Student: The target is the molybdopterin cofactor biosynthesis MoaD-related C-terminal domain-containing protein from Chloroflexota.

Target sequence: MVLENRELRALPLWLMRDYLLELGGVEKPDGSIEGDGWQARLTQLEDFSIGSLKVGQIRLEWQAEEAANARVWPILEKKLLRAGG

Starting minibinder: QNKGYRLKVLFFDDKDGNLIARIVAEKDGKIVEEATLHAKYEASLKRNADKLKKILSLIIGEKDADIIIEYFLKENDVKALIRIFTYLANNQ

Predicted starting complex, target first:
Amino acid sequence: MVLENRELRALPLWLMRDYLLELGGVEKPDGSIEGDGWQARLTQLEDFSIGSLKVGQIRLEWQAEEAANARVWPILEKKLLRAGG
Amino acid sequence: QNKGYRLKVLFFDDKDGNLIARIVAEKDGKIVEEATLHAKYEASLKRNADKLKKILSLIIGEKDADIIIEYFLKENDVKALIRIFTYLANNQ
Repeated sequence: MVLENRELRALPLWLMRDYLLELGGVEKPDGSIEGDGWQARLTQLEDFSIGSLKVGQIRLEWQAEEAANARVWPILEKKLLRAGG
Repeated sequence: QNKGYRLKVLFFDDKDGNLIARIVAEKDGKIVEEATLHAKYEASLKRNADKLKKILSLIIGEKDADIIIEYFLKENDVKALIRIFTYLANNQ
């Protein structure tokens, strides 16, 4: 079981949700998103500020079986890097 | 504000499928400065720090560029910095 808790700067929550749904996720009544062998929860955080720069920030709580993580996480991470904004 | 410079981020894959980001400052359609960040290799951040400061200085000014690049050098988080550049390029 892989467990990750990350704060992601410069990434809007709605876009992260869309990526998780594209990867086969289904939104659950408790607000989590579940896919085959993985689960994610997104939380909107206060903006990240540095100098005069202010960008949105979210928390991703990620839980996955090792096989599902190896399959999904590299794809998700590429989407996150290209998403900025 | 934008001082006649345009920031671009171009994405490529290396031979193993790892993401490479080419950070480019342009003026009048000509490349003025560029740097490359490799998402898998955080050493690419340290290696390119001076160029990244220069690029960012052209876009948001020297003071903020120094603060931002020094912050991410200390944090050693190349992926977050790639997202910051992408954010800036998309919100020019």

Tutor: All the structures and binding outcomes here are predicted, and none is measured.

Student: True or false: the substitution E70D would boost the binder's affinity.

Tutor: False; predicted affinity stays level, and the starting design remains the incumbent. On the binder's second helix, neither Glu70 nor the shorter Asp70 keeps in contact with the target.

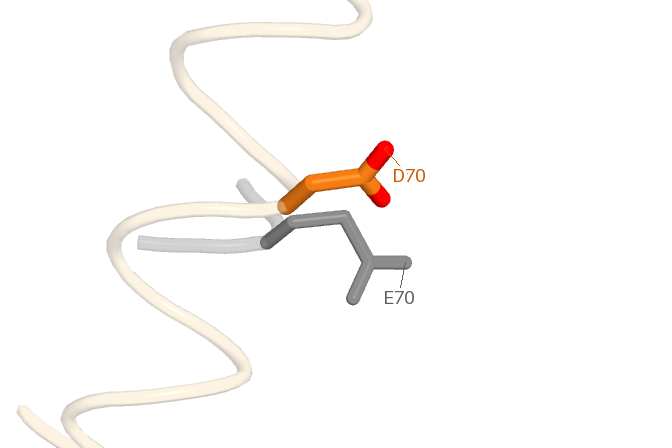
E70D, with the old side chain gray and the new one orange; target residues, blue in other close-ups, are too distant to appear. Here and below, any dashes link polar atoms that lie close in one sampled model; the text counts only contacts that most of the models share.

Student: I'm deciding whether to order A39D/I84K/T86R. Does it bind better or worse than the incumbent?

Tutor: Far worse; predicted binding drops sharply. The binder's loop residue 39 still meets target Leu81, and third-helix residue 86 still meets target Gly84. On that helix, Ile84 lay against target Leu53 and Val55, whereas Lys84 touches Ala10 and Leu53 and hydrogen-bonds to the Lys54 backbone. Binder Tyr87 also loses Leu53 and Val55. A charge may suit this greasy patch poorly, though any of the substitutions could contribute.

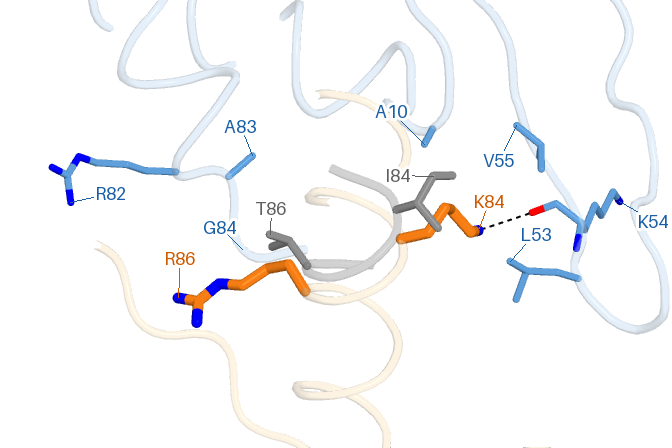
I84K and T86R, with target Ala10, Leu53, Lys54, Val55 and Gly84.

Student: Claim: F11V/L19I/A80I and the incumbent bind about equally. True or false?

Tutor: False; the variant is predicted to bind far worse. Phe11 and Leu19, on the binder's first and second strands, rested on target Arg82 and Leu81 respectively, while third-helix Ala80 grazed target Arg9. The variant cannot be placed reliably on the target, so there are no new contacts to explain the loss.

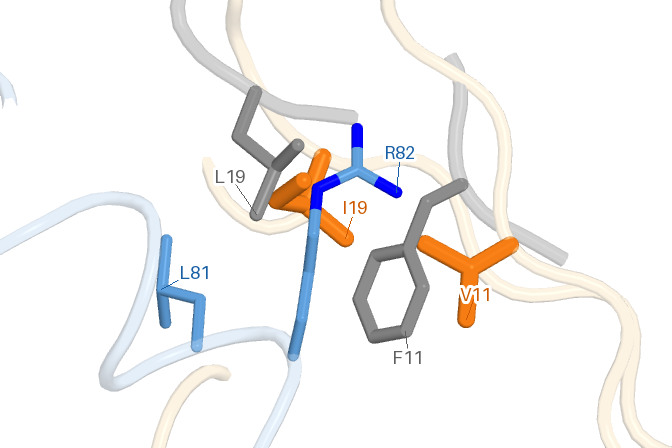
L19I and F11V, with target Leu81 and Arg82.

Student: Would D13E/K79Q/T86V bind better or worse than the incumbent?

Tutor: Better, by prediction, and it becomes the incumbent. On the binder's first strand, Glu13 preserves the salt bridge to target Lys78. On its third helix, Gln79 gives up lysine's bridge to target Glu77 but stays against Leu81, and Val86 meets target Gly84 as threonine did, with a methyl replacing the hydroxyl. Target Lys78 gains contact with binder Leu19 and loses its hydrogen bond to the Gly17 backbone. No single substitution can take the credit.

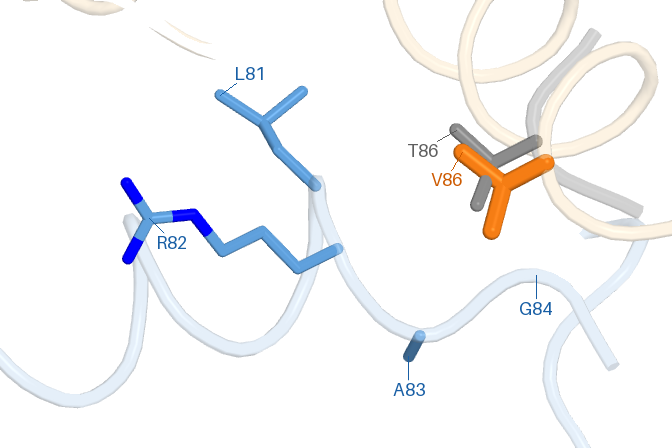
T86V, with target Leu81, Arg82, Ala83 and Gly84.

Student: True or false: N18D/E75L/V86I would raise affinity.

Tutor: False; computed affinity goes down. On the binder's second helix, Leu75 still touches target Arg9 but cannot form glutamate's salt bridge, and binder Tyr71 loses its hydrogen bond to that arginine. Binder Ile86 adds contact with target Arg82, while second-strand residue 18 has no lasting contact either way. Depriving Arg9 of polar partners is a plausible cause, though not isolated here.

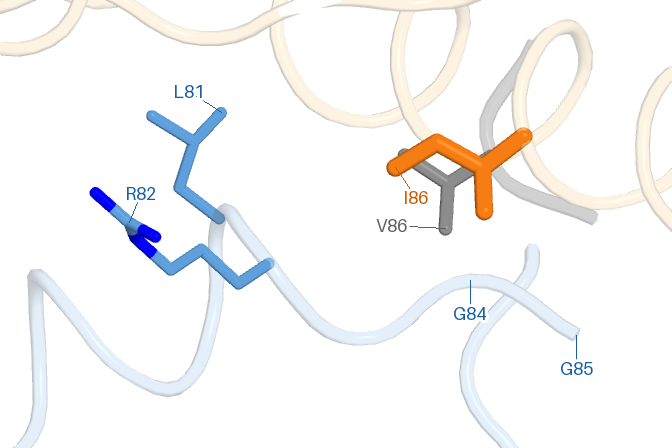
V86I, with target Leu81, Arg82, Gly84 and Gly85.

Student: I'm considering ordering A80D. Is it better or worse than the incumbent?

Tutor: Better; modelled binding improves, and A80D is carried forward. Where the binder's Ala80 only brushed target Arg9, Asp80 lies against it, forms a salt bridge and hydrogen-bonds to its backbone. It joins binder Glu75 and Asp77 around that positive side chain, which probably accounts for the gain.

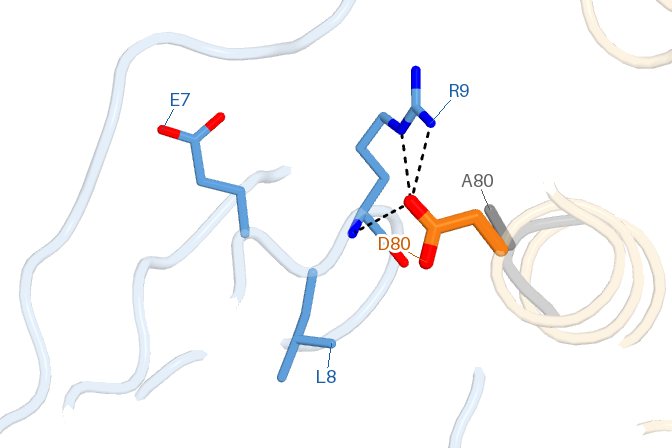
A80D, with target Glu7, Leu8 and Arg9.

Student: Claim: F11W binds about as well as the incumbent. True or false?

Tutor: False; it is predicted to bind better and becomes the incumbent. Binder Trp11 covers target Leu81 and Arg82, just as phenylalanine did. Its larger ring may offer more surface to the leucine and the arginine's long side chain. Elsewhere, binder Arg83 gains target Leu8, while binder Tyr87 leaves target Gly84.

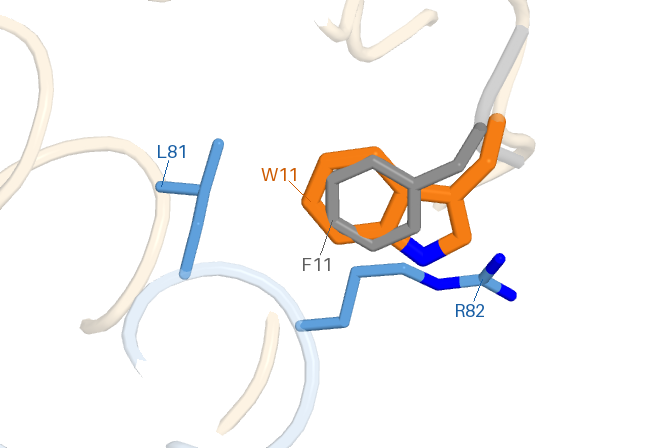
F11W, with target Leu81 and Arg82.

Student: Would R83E bind better or worse than the incumbent?

Tutor: Far worse, in the prediction. From the binder's third helix, Arg83 reached target Leu8, Ala10, Leu11 and Gly84 and hydrogen-bonded to the backbones of Arg9 and Leu80. Glu83 retains only the Ala10 contact and the Arg9 backbone bond. Shorter and oppositely charged, it seems unable to span these separate stretches of the target.

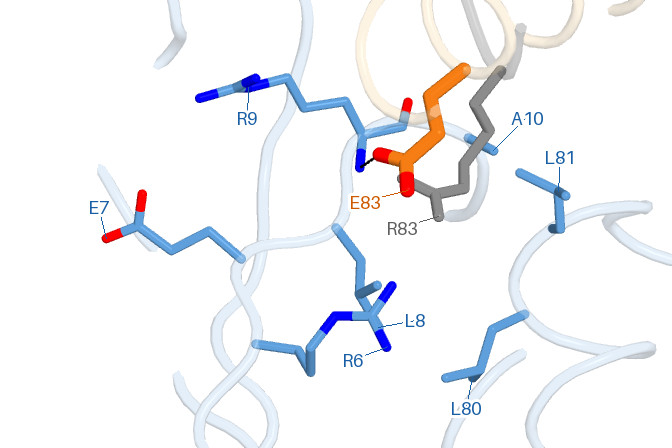
R83E, with target Leu8, Arg9, Ala10, Leu80 and Leu81.

Student: True or false: L19A/I82L/I84F would strengthen binding.

Tutor: False; predicted affinity falls steeply. Binder Leu19 lay across target Lys78, Leu81 and Arg82, but Ala19 hardly reaches Leu81. On the binder's third helix, Leu82 keeps isoleucine's contact with target Leu81, and Phe84 touches target Val55 as well as Leu53. Binder Ile68 and Phe72 lose contacts, however. Both a gap at 19 and crowding at 84 could be responsible.

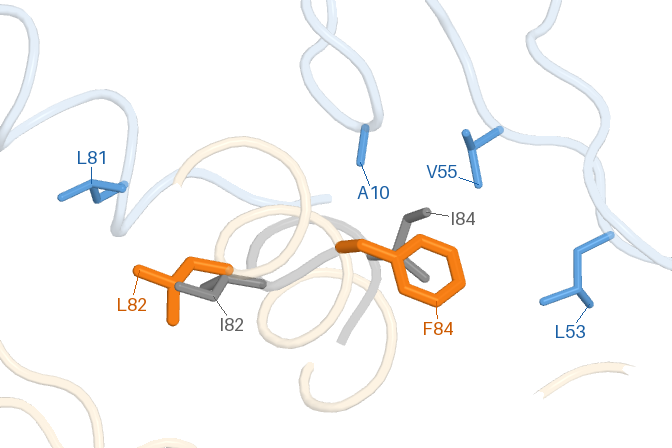
I84F and I82L, with target Ala10, Leu53, Val55 and Leu81.

Student: If I order F72Y/E75K/I82V, should I expect better or worse binding?

Tutor: Worse; predicted binding drops. On the binder's second helix, Phe72 sat against target Arg9 and Phe48, which Tyr72 only skims. Lys75 loses the salt bridge to Arg9, as does the binder's loop residue Asp77, while Val82 still meets target Leu81. Repulsion between lysine and arginine is a reasonable suspect, but this round cannot separate the substitutions.

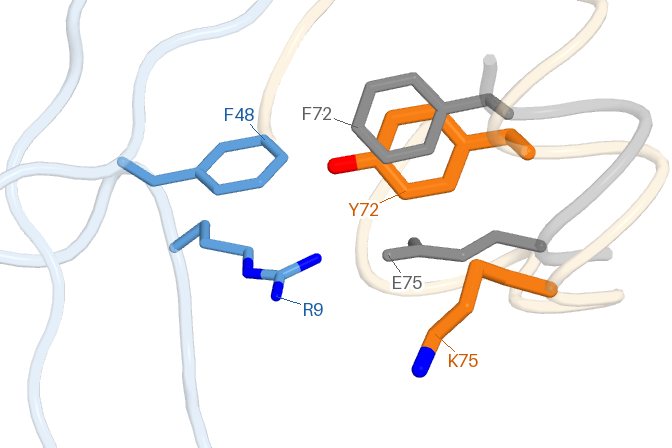
F72Y and E75K, with target Arg9 and Phe48.

Student: Claim: E13P and the incumbent bind about equally. True or false?

Tutor: True, about equally as modelled, so the incumbent keeps Glu13. Binder Pro13 loses the salt bridge to target Lys78 and makes no lasting contact in its place. That bridge apparently adds little, as often happens when water competes for charged groups.

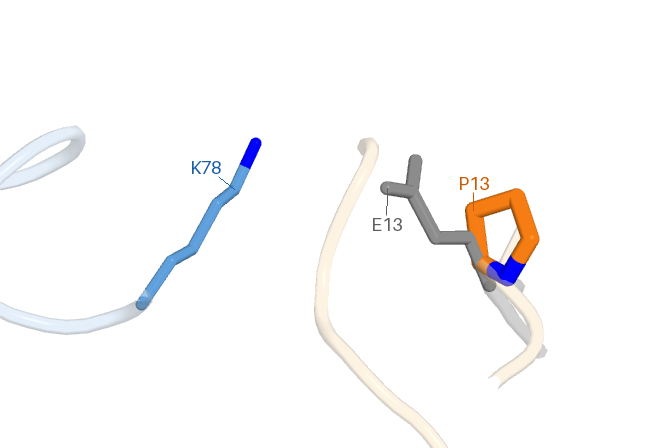
E13P, with target Lys78.

Student: Would G17A/Y71F/R83E bind better or worse?

Tutor: Far worse than the incumbent, by prediction. Ala17, on the binder's second strand, keeps glycine's backbone hydrogen bond to target Lys78. Second-helix Phe71 stays against target Phe48 and Ile50 but lacks the hydroxyl for bonding to Arg9. Binder Glu83 holds only the Arg9 backbone. Since R83E alone is very damaging, the others need not be at fault.

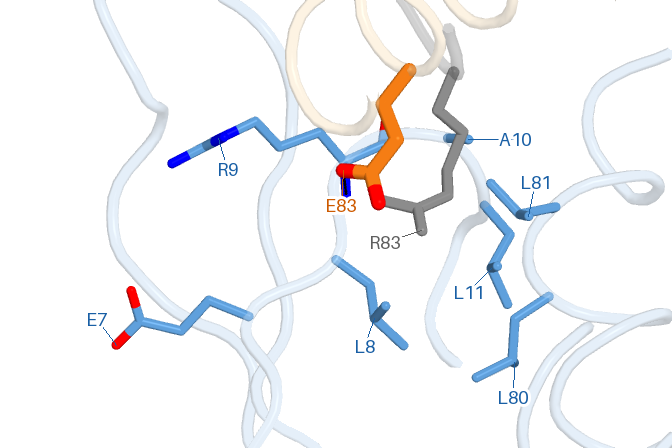
R83E, with target Leu8, Arg9, Ala10, Leu11 and Leu80.

Student: True or false: L19Q/Y71A/R83K would boost affinity.

Tutor: False; computed affinity goes far down. Binder Gln19 still touches target Lys78 and Leu81 and now hydrogen-bonds to Arg82. Without the tyrosine ring, binder Ala71 keeps target Ile50 but loses Phe48 and Arg9. Binder Lys83 trades arginine's whole network for a contact with target Leu81. The losses at 71 and 83 look the likeliest causes.

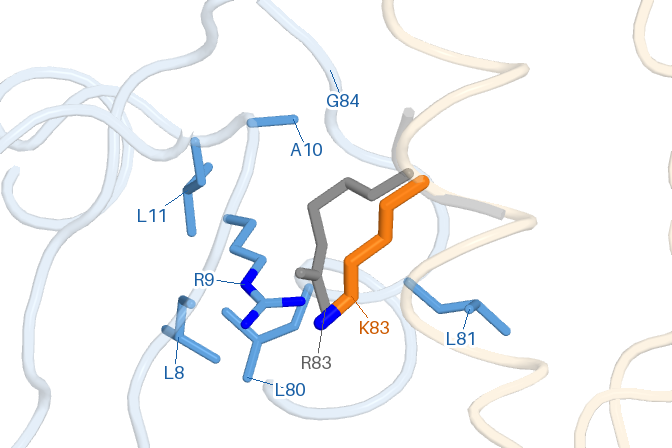
R83K, with target Leu8, Arg9, Leu80, Leu81 and Gly84.

Student: I'm weighing an order for I84H. Does it bind better or worse than the incumbent?

Tutor: Much worse; modelled binding drops heavily. Binder Ile84 rested on target Leu53, whereas His84 lies against Arg9, Ala10 and Val55. Binder Phe72 loses target Arg9 and Phe48, and binder Ile67 loses target Ile50. This suggests that a compact aliphatic side chain fits best, consistent with the poor showing of the variants containing Lys84 or Phe84.

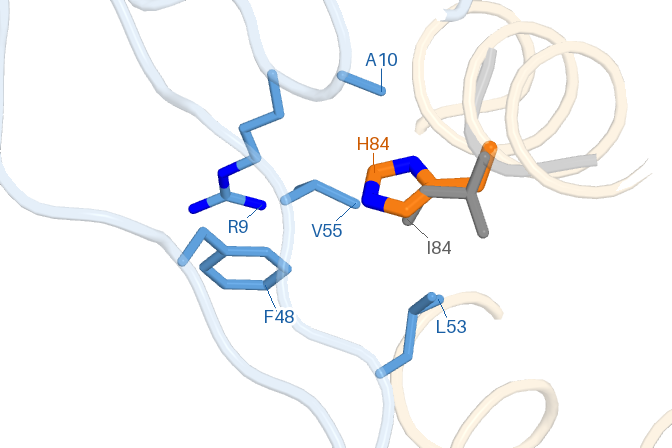
I84H, with target Arg9, Ala10, Phe48, Leu53 and Val55.

Student: Claim: R83K alone binds about as well as the incumbent. True or false?

Tutor: False; it is expected to bind far worse. Binder Lys83 again touches only target Leu81, with no hydrogen bonds to the Arg9 or Leu80 backbone. Positive charge is evidently not enough. Arginine's flat guanidinium group can donate hydrogen bonds over a wider span than lysine's amine, which may be what this site needs.

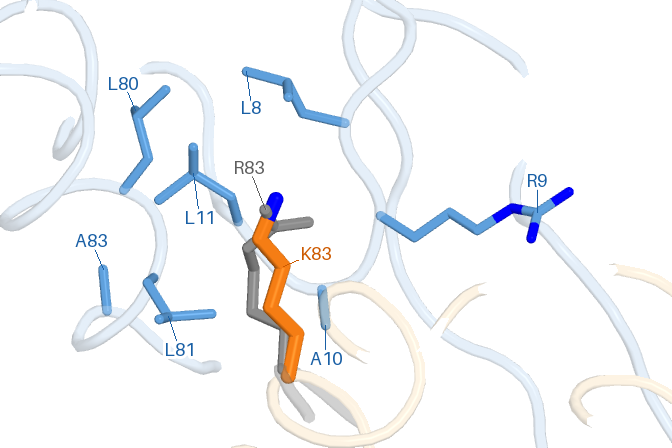
R83K, with target Leu8, Arg9, Ala10, Leu80 and Leu81.

Student: Would R83Q bind better or worse than the incumbent?

Tutor: Far worse, as predicted here. Binder Gln83 keeps the bond to the target's Leu80 backbone and touches Leu81 and Gly84, but loses the stretch from Leu8 to Leu11. Glutamate holds one side of the site and glutamine or lysine the other, so arginine's advantage probably lies in joining both.

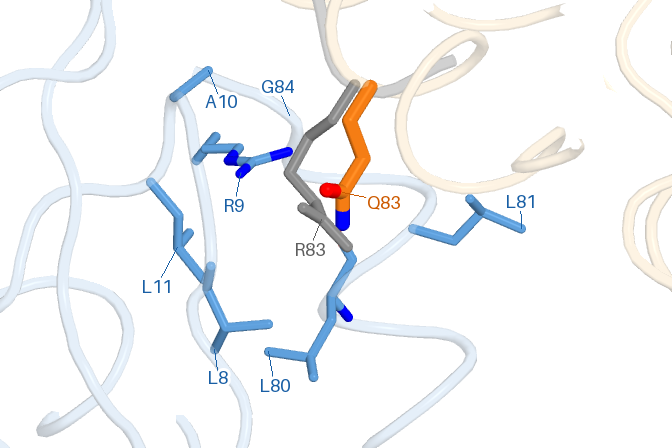
R83Q, with target Leu8, Arg9, Leu80, Leu81 and Gly84.

Student: True or false: V86A would improve affinity.

Tutor: False; predicted affinity goes down. Binder Val86 only grazed target Arg82, Gly84 and Gly85, and Ala86 actually settles against those glycines, so the local contacts do not explain the drop. The effect may be indirect, since binder Arg83 loses target Leu8 and binder Tyr87 loses target Leu53.

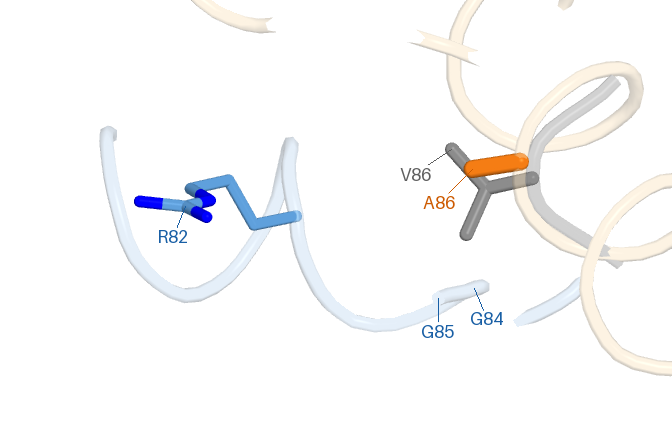
V86A, with target Arg82, Gly84 and Gly85.

Student: Which design comes out best overall?

Tutor: The one carrying F11W/D13E/K79Q/A80D/T86V. It is predicted to bind far better than the start, with a confidently modelled interface.

Final sequence: QNKGYRLKVLWFEDKDGNLIARIVAEKDGKIVEEATLHAKYEASLKRNADKLKKILSLIIGEKDADIIIEYFLKENDVQDLIRIFVYLANNQ

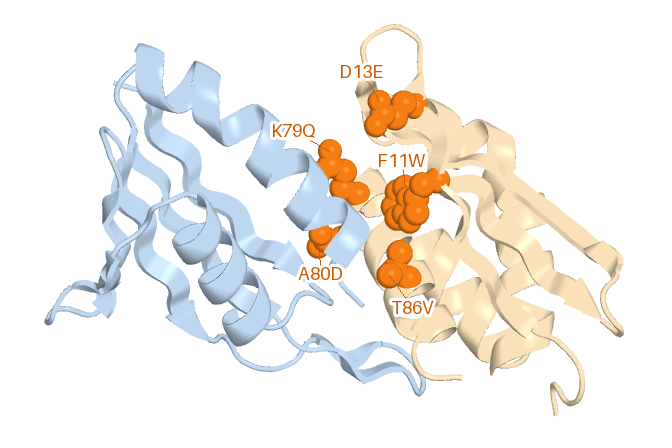
The final complex, with the target pale blue, the binder pale orange and side chains that differ from the start as orange spheres.

Student: What does this target want from a binder?

Tutor: The predictions favor arginine at binder position 83, linking the backbones of target Arg9 and Leu80, and acidic side chains around target Arg9. Binder Asp80 is the clearest case, supported by Glu75 and Asp77. They also favor a broad aromatic ring at binder position 11 against target Leu81 and Arg82, isoleucine at 84 against target Leu53, and valine over alanine at 86.

Binder Leu19, Tyr71 and Phe72 look worth keeping, though they change only alongside other substitutions. Binder Asp64, Ile67, Ile68 and Tyr87 hold the target's stretch from Ile50 to Val55 but are untested, while positions 13 and 70 tolerate the single changes tried. The predictions argue against replacing binder Arg83, even with lysine, putting polar or bulky residues at 84, or removing acidic partners from target Arg9.